Designing an antibody Fv against an ArsR-type helix-turn-helix protein

A phenylalanine stands out on one helix of this target, with acidic residues close by on either side. The target is an HTH ArsR-type domain-containing protein from Thermococcaceae, possibly a single domain of it, and the binder is an antibody Fv. All structures here are computed, as is every verdict on whether a swap strengthens, weakens or maintains binding; nothing is measured.

Target sequence: MEELKEIMKSHILGNPVRLGIMIFLLPRRKAPFSQIQKVLDLTPGNLDSHIRVLERNGLVKTYKVIADRPRTVVEITDFGMEEAKRFLSSLKAVIDGLDL

Starting binder: VH: DVQLQESGPSLVKPSQTLSLTCSVTGDSITNHFWSWIRKFPGNRLEYMGYVNSSGNAHYNPSLKSRISITRDTSKNQYYLDLNSVTTEDTATYYCANWSGDYWGQGTLVTVSA VL: DIVLTQSPATLSVTPGNSVSLSCRASQSVGNNLHWYQQKSHESPRLLIKFASERESGIPSRFSGSGSGTDFTLSINSVETEDFGMYFCQQSKSVLTTFGGGTKLEIK

Predicted structure:
Amino acid sequence: MEELKEIMKSHILGNPVRLGIMIFLLPRRKAPFSQIQKVLDLTPGNLDSHIRVLERNGLVKTYKVIADRPRTVVEITDFGMEEAKRFLSSLKAVIDGLDL
Amino acid sequence: DVQLQESGPSLVKPSQTLSLTCSVTGDSITNHFWSWIRKFPGNRLEYMGYVNSSGNAHYNPSLKSRISITRDTSKNQYYLDLNSVTTEDTATYYCANWSGDYWGQGTLVTVSA
Amino acid sequence: DIVLTQSPATLSVTPGNSVSLSCRASQSVGNNLHWYQQKSHESPRLLIKFASERESGIPSRFSGSGSGTDFTLSINSVETEDFGMYFCQQSKSVLTTFGGGTKLEIK
Repeated sequence: MEELKEIMKSHILGNPVRLGIMIFLLPRRKAPFSQIQKVLDLTPGNLDSHIRVLERNGLVKTYKVIADRPRTVVEITDFGMEEAKRFLSSLKAVIDGLDL
Repeated sequence: DVQLQESGPSLVKPSQTLSLTCSVTGDSITNHFWSWIRKFPGNRLEYMGYVNSSGNAHYNPSLKSRISITRDTSKNQYYLDLNSVTTEDTATYYCANWSGDYWGQGTLVTVSA
Repeated sequence: DIVLTQSPATLSVTPGNSVSLSCRASQSVGNNLHWYQQKSHESPRLLIKFASERESGIPSRFSGSGSGTDFTLSINSVETEDFGMYFCQQSKSVLTTFGGGTKLEIK
């Protein structure tokens, strides 16, 4: 019950797109914006708007790197990793109770 | 534009509970993580804790047995309760979002007999 | 806890001159170091996030540098409105901590 309430109340990490972004970044730590866009099948504007929400809340950061051309990189922060793990632990507890 | 305002008593007696409210306007409190910070006489800042977007709180270990941070999304407010106060809890109390780009004006709370 | 040590405790400066404020962390925080200004009777104001990223609306005379354990806030050509307290804050741990502050005052 407590875990289900936590999931239902999470307006930032409970969003499917933002949760997907955080799950993608957890094992990778960082990724190019274009890779996230391609893997999650998002328009650039849609992805940008979700990244801004995550960045405003300190869950990710963005920066430019120079390789063969300028690239925007999205990186999960230590705070973002902790909050994402907390949310996922609550989800796992609910799922474990469902005998799937 | 997001604005935060603290409210509550300016004077609290030792051993009582200090209770403060932060009222948020300009955005829903579900869109941010929310903190309480206090400034002691002598300009030392102490981070007290935060409540995340699920309503779960995380507290400074030095305060863990005495502190509670909660929220009411229907009122767009979040709260600080600090139990068993002493004169050493005299400080200016601020509400702020976790990222630190929005702060309330601060409220001075004096703990005195 | 990650302890942040700011120096000097007080810095007296004539307007127009440049200054540097130091923040040292007891263990590495990477770039998870942020700078705040607090003027008399005002709330803290975020200046620099992630060691070097100037917050929107902050004048370009403010800049941050450093990584790991040693960080610097630089103010080029100090203006009279810049006097007040300056604090560093780390966010490497979810229980963030603040430095003891540097008071910038008129010489």

Binder residues carry H: for the heavy chain or L: for the light chain and are numbered sequentially along each, not by an antibody scheme. Target residues have no prefix. The phenylalanine is Phe79, and at the start it meets H:Phe33, H:Tyr50, H:Trp98 and L:Val94. Each step modifies the current lead, initially the starting design, and is compared with it.

If we introduce H:Thr30Asp and H:Phe33Ala, what we see is far looser predicted binding. In CDR-H1, H:Thr30 rests against His11, while H:Phe33 lies across Ile12, Leu59, Phe79 and Glu83. The variant cannot be placed reliably on the target, so its contacts are unknown. Removing a ring from a largely hydrophobic patch is the likelier cause, though the new charge may contribute.

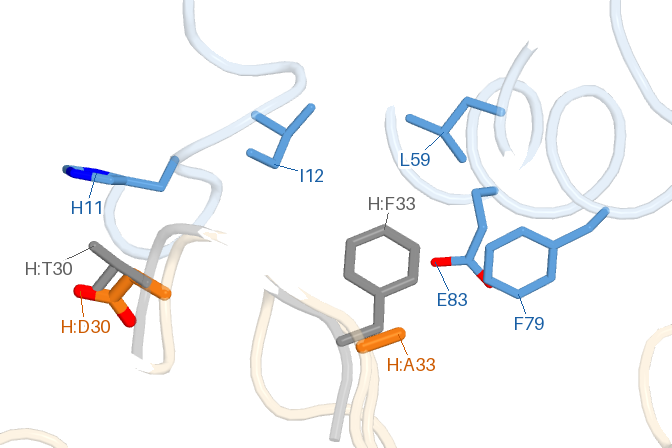
H:Phe33Ala and H:Thr30Asp near His11, Ile12, Leu59, Phe79 and Glu83, with old side chains in gray, new ones in orange and target residues in blue. In every panel, a dashed line is a polar contact in that particular model; the text follows the consensus of the predictions, so the two can differ.

Two changes are made to the binder: H:Phe33Val and H:Ser54Asp. The computed outcome for binding is a steep decline, again without a trustworthy model of the complex. Valine is hydrophobic but probably too short to replace the ring. H:Ser54, in CDR-H2, touches Glu6 and hydrogen-bonds to its backbone, so an aspartate there may also be repelled.

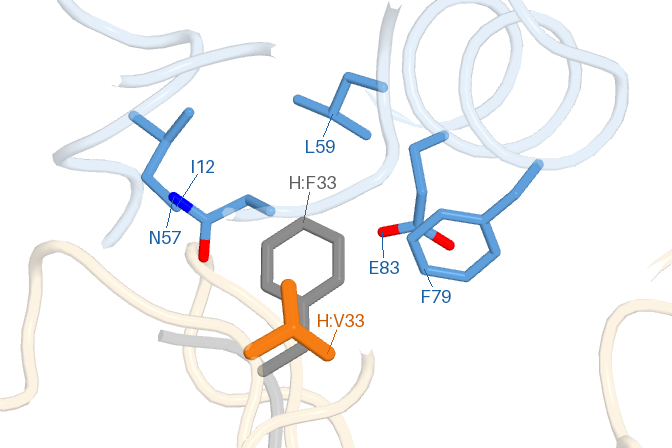
H:Phe33Val with Ile12, Asn57, Leu59, Phe79 and Glu83.

The pair H:His58Tyr and L:Thr96Val is predicted to be favorable for binding, and both swaps enter the current lead. The contacts do not explain why. H:His58 in CDR-H2 hydrogen-bonds to Arg86, whereas the tyrosine only grazes it, and position 96 in CDR-L3 has no lasting contact with the target before or after.

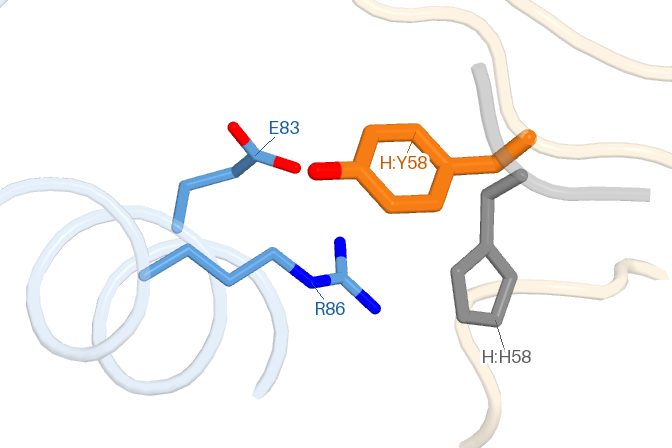
H:His58Tyr beside Glu83 and Arg86.

Next is H:Tyr58Phe, and its modelled consequence for complex formation is no real difference. Removing the hydroxyl ends the faint contact with Arg86, which suggests that this contact contributes little. The current lead keeps tyrosine.

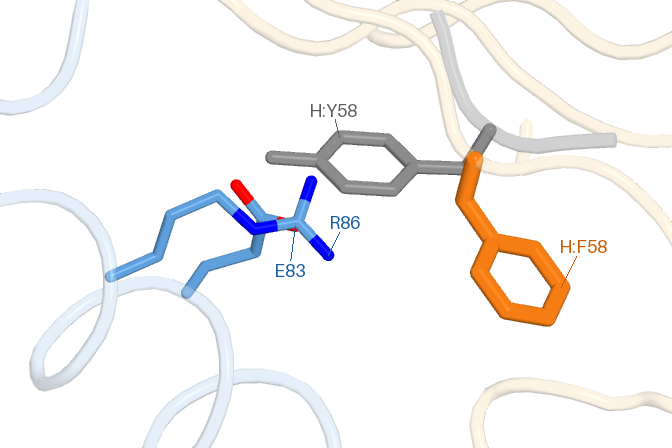
H:Tyr58Phe beside Glu83 and Arg86.

Now, when it comes to H:Phe33Gly, H:Tyr50Val and H:Ser99Gly, predicted binding gets much worse, and no dependable bound arrangement emerges. Besides the ring at 33, this step removes H:Tyr50 of CDR-H2, which lies against Phe79 and Glu83 and hydrogen-bonds to Glu83 and Arg86. It also removes the hydroxyl of H:Ser99 in CDR-H3, a residue bonded to the backbone of Arg56 and Gly58. Losing both rings around Phe79 probably matters most, but the effects cannot be separated.

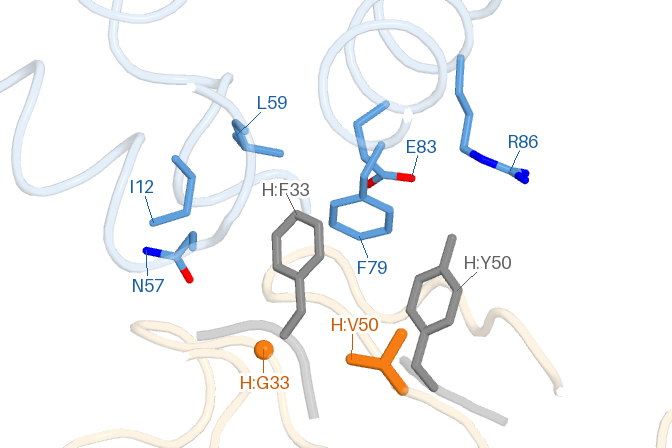
H:Phe33Gly and H:Tyr50Val with Ile12, Asn57, Leu59, Phe79, Glu83 and Arg86.

If we introduce H:Thr30Ile, H:His32Tyr and H:Ser54Gly, we can expect tighter binding, and all three are carried forward. H:Ile30 still leans on His11 and H:Tyr32 on Arg56, each perhaps offering a better surface than its predecessor. H:Gly54 gives up the serine's hydrogen bonds to Glu6 and Ser10 and only brushes those residues and Lys9. The bonds appear dispensable, though no single swap can take the credit.

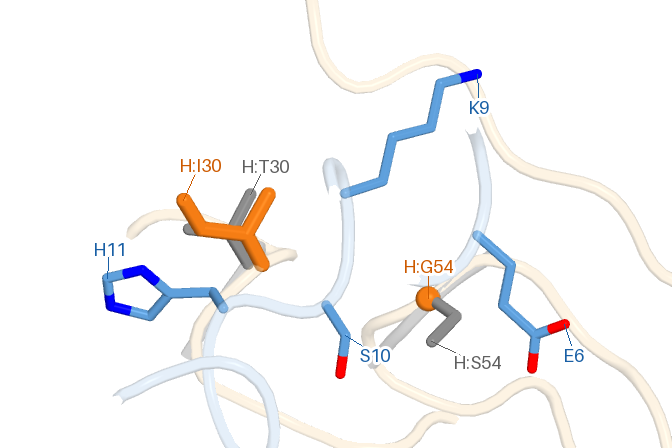
H:Ser54Gly and H:Thr30Ile near Glu6, Lys9, Ser10 and His11.

Three changes are made: H:Tyr32Arg, H:Ser99Gly and L:Asn32Arg. The predicted outcome is a severe decline, with the binder's position left uncertain. The first swap replaces a ring against Arg56 with a like charge, and the second again strips H:Ser99 of its hydroxyl. In CDR-L1, L:Asn32 hydrogen-bonds to Asp78; arginine would complement that acid but may be too long, and Lys61 is nearby. Any of the three could be responsible.

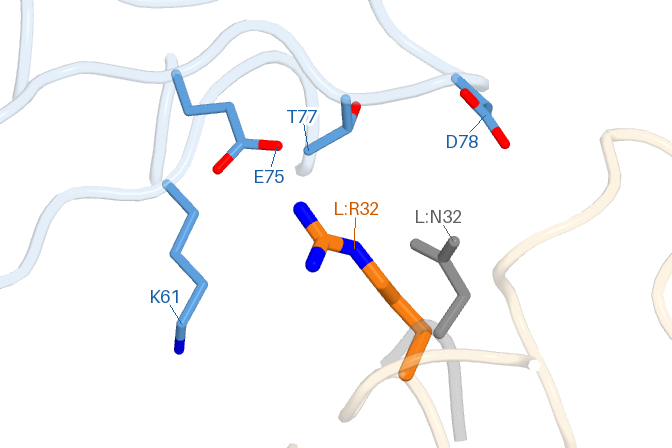
L:Asn32Arg among Lys61, Glu75, Thr77 and Asp78.

H:Phe33Tyr is computed to be about neutral for binding. The ring keeps its contacts with Ile12, Leu59, Phe79 and Glu83, the backbone bond to Asn57 survives, and a hydrogen bond to Glu83 is added. That bond may only repay the cost of taking the hydroxyl out of water. Set beside the smaller replacements, this suggests that the aromatic ring is what counts. Phenylalanine stays.

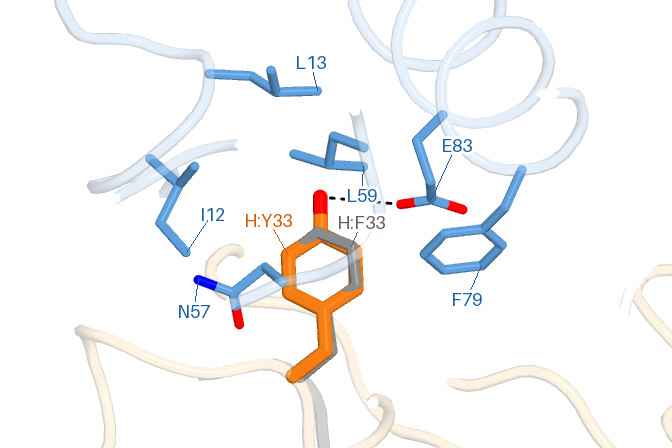
H:Phe33Tyr with Ile12, Leu13, Asn57, Leu59, Phe79 and Glu83.

For H:Asn56Tyr with H:Tyr58Gln, the predicted effect on complex formation is little or none. H:Asn56 in CDR-H2 touches and hydrogen-bonds to Glu6, while the tyrosine lies against Arg86 instead. H:Gln58 loses the light touch on Arg86. The changes may offset each other, or this edge may simply be tolerant. Neither is kept.

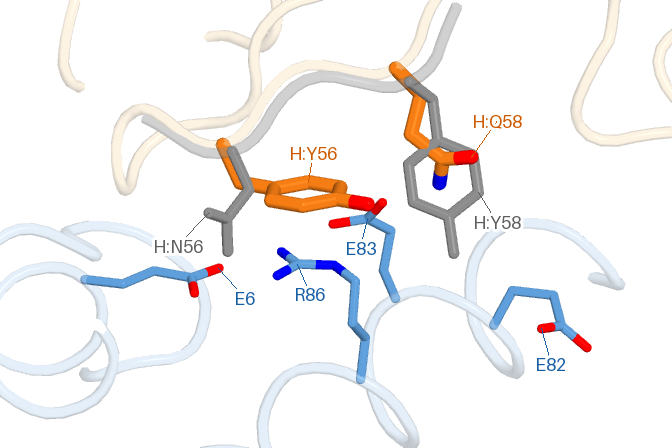
H:Asn56Tyr and H:Tyr58Gln near Glu6, Glu82, Glu83 and Arg86.

When it comes to L:Asn31Asp, modelled binding gets better, and the swap joins the current lead. The asparagine in CDR-L1 hydrogen-bonds to Lys61, on a strand of the target, and the aspartate turns this into a salt bridge. Since the swap is made alone and hardly alters the shape, the added charge pairing is the likely source of the gain.

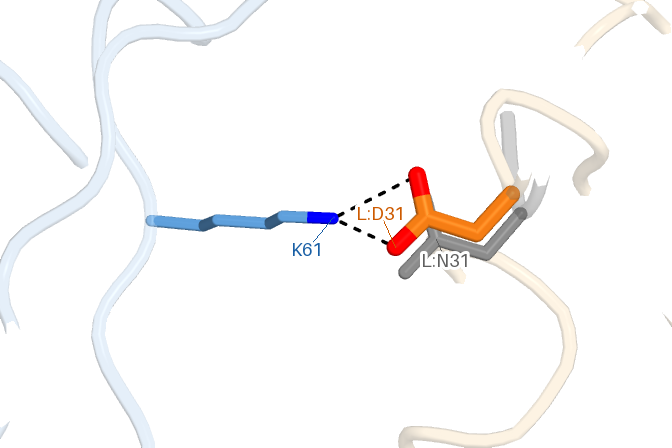
L:Asn31Asp facing Lys61.

Introducing H:Asn56Gly and H:Ala57Val gives tighter predicted binding, and both are retained. H:Asn56 bonds to Glu6 and lies against Arg86, whereas glycine scarcely reaches either. Position 57 goes from a glancing contact with Arg86 to a backbone hydrogen bond, and H:Asn52 picks up a bond to Glu6. The pair may let CDR-H2 settle more comfortably against the target.

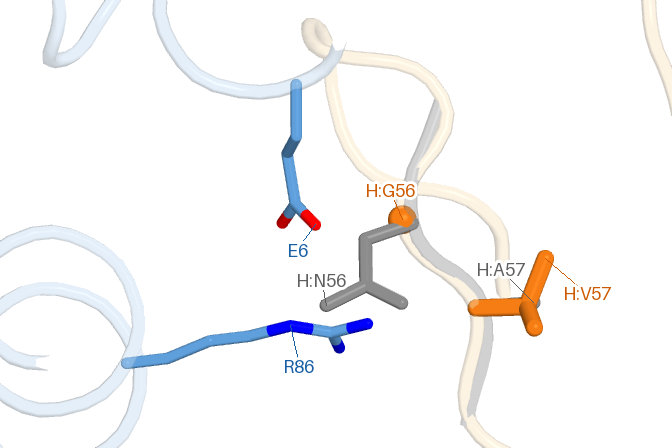
H:Asn56Gly and H:Ala57Val with Glu6 and Arg86.

The binder next receives H:Phe33Tyr, H:Tyr50Asp and L:Lys92Arg. The expected outcome for binding is a large decline. H:Tyr33 again bonds to Glu83, though it now touches Asn57 in place of Leu59, and L:Arg92 in CDR-L3 preserves the lysine's salt bridge with Asp78. H:Asp50, however, loses the tyrosine's contacts with Phe79 and Glu83, hydrogen bond included, and brings a negative charge toward that glutamate. With H:Phe33Tyr neutral by itself earlier, H:Tyr50Asp is the chief suspect.

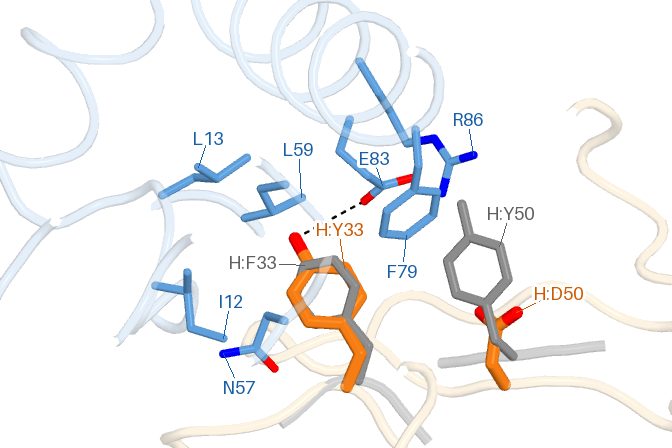
H:Phe33Tyr and H:Tyr50Asp with Ile12, Leu13, Asn57, Leu59, Phe79, Glu83 and Arg86.

H:Phe33Tyr together with H:Val57Thr is roughly neutral for predicted binding, and neither is adopted. Tyrosine once more keeps the ring contacts and adds a bond to Glu83. H:Thr57 retains the bond to Arg86, as one would expect of a contact made through the backbone.

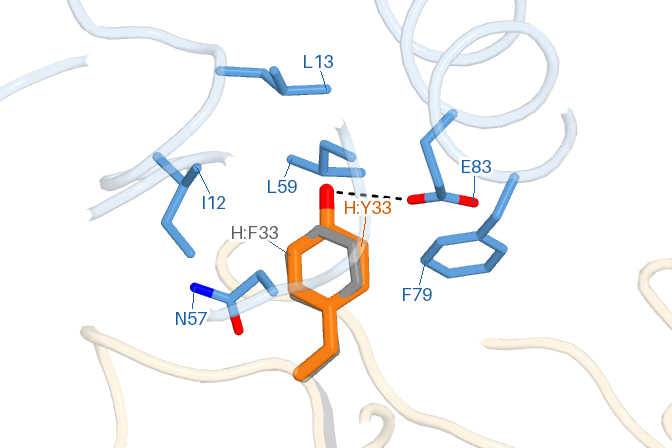
H:Phe33Tyr with Ile12, Leu13, Asn57, Leu59, Phe79 and Glu83.

With H:Ser99Ala, the computed consequence for the complex is no appreciable difference, and serine remains. Alanine forfeits the hydrogen bonds to the backbone of Arg56 and Gly58 and only skims Arg56, so those bonds seem to be worth little. The earlier losses involving H:Ser99Gly therefore probably reflect the accompanying swaps or glycine's flexibility.

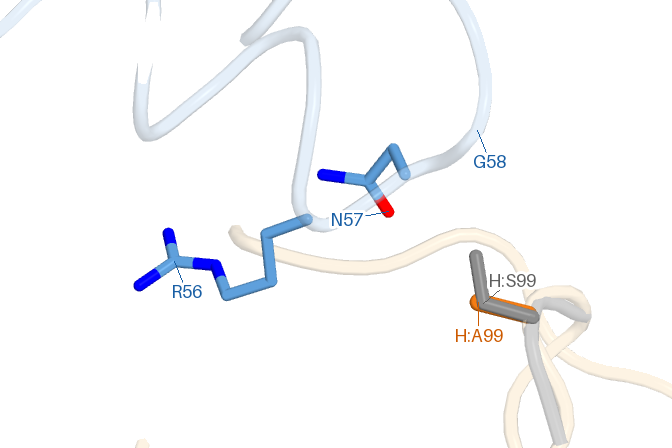
H:Ser99Ala beside Arg56, Asn57 and Gly58.

As for H:Tyr32Phe, H:Ser53Asp and H:Val57Ile, predicted binding stays about where it was. H:Phe32 still lies against Arg56, and H:Ile57 keeps the backbone bond to Arg86. In CDR-H2, H:Ser53 hydrogen-bonds to Ser10 and the backbone of Ile12; aspartate does the same and also bonds to the backbone of His11 and Leu13. Elsewhere, H:Asp27 gains a salt bridge with Arg56 while H:Asn52 loses its bond to Glu6. The new polar contacts bring no evident net benefit, and the current lead stands.

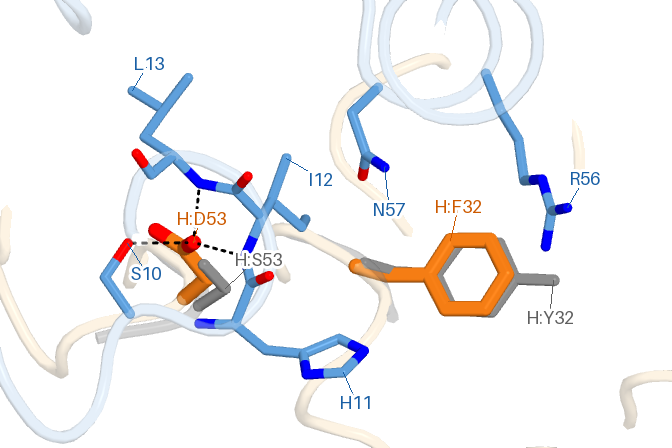
H:Ser53Asp and H:Tyr32Phe with Ser10, His11, Ile12, Leu13, Arg56 and Asn57.

If we introduce H:Ser53Ile, what the models show is much looser binding. Isoleucine cannot make the serine's hydrogen bonds to Ser10 and the Ile12 backbone, and it rests on His11 instead of Ile12. The disturbance spreads: H:Asn31 loses its bond to His11, H:Asn52 its bond to Glu6, and L:Val94 its contact with Glu82. Since aspartate is tolerated, this target loop seems to need a compact hydrogen-bonding partner, and a bulky nonpolar one may shift the whole Fv.

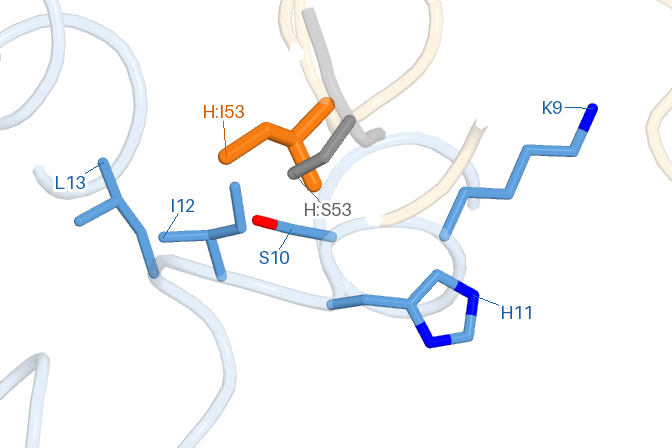
H:Ser53Ile against Lys9, Ser10, His11, Ile12 and Leu13.

The best design overall is the lead reached with H:Asn56Gly and H:Ala57Val, which also carries H:Thr30Ile, H:His32Tyr, H:Ser54Gly, H:His58Tyr, L:Asn31Asp and L:Thr96Val. It is predicted to bind far better than the starting design, and its interface is modelled with confidence.

Final binder: VH: DVQLQESGPSLVKPSQTLSLTCSVTGDSIINYFWSWIRKFPGNRLEYMGYVNSGGGVYYNPSLKSRISITRDTSKNQYYLDLNSVTTEDTATYYCANWSGDYWGQGTLVTVSA VL: DIVLTQSPATLSVTPGNSVSLSCRASQSVGDNLHWYQQKSHESPRLLIKFASERESGIPSRFSGSGSGTDFTLSINSVETEDFGMYFCQQSKSVLVTFGGGTKLEIK

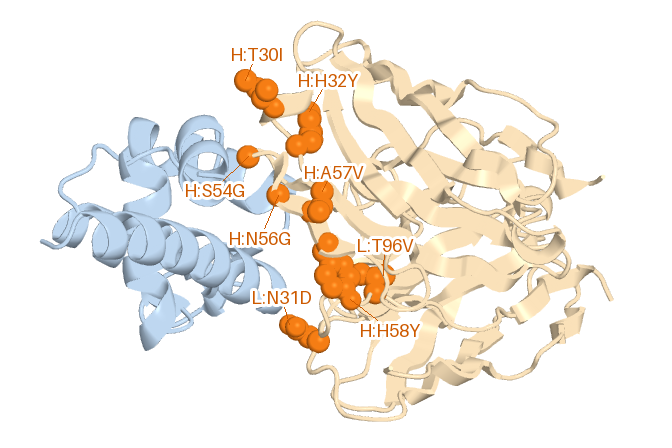
The whole final complex, with the target in pale blue, the binder in pale orange and side chains that differ from the start as orange spheres.

The predictions favor an aromatic core around Phe79. That means phenylalanine or tyrosine at H:33, reaching Ile12 and Leu59, and tyrosine at H:50, bonded to Glu83. H:Trp98 also meets Phe79 but is never varied. The loop from Ser10 to Leu13 favors serine or aspartate at H:53. On the light chain, the models prefer aspartate at L:31 opposite Lys61, while Asp78 is met by L:Asn32 and a basic residue at L:92.

Around this core, the favored combinations place isoleucine at H:30 against His11, an aromatic ring at H:32 against Arg56, and glycines at H:54 and H:56 near Glu6. H:57 accepts valine, threonine or isoleucine, H:58 is tolerant, and H:99 takes serine or alanine.

The predictions argue against a bulky hydrophobic residue at H:53 and against losing the ring at H:33 or H:50. Like charges, such as an acid beside Glu6 or Glu83 or an arginine beside Arg56, also look best avoided, although these and the ring losses are only tested alongside other swaps. Extra hydrogen bonds do not by themselves promise better predicted binding on this surface.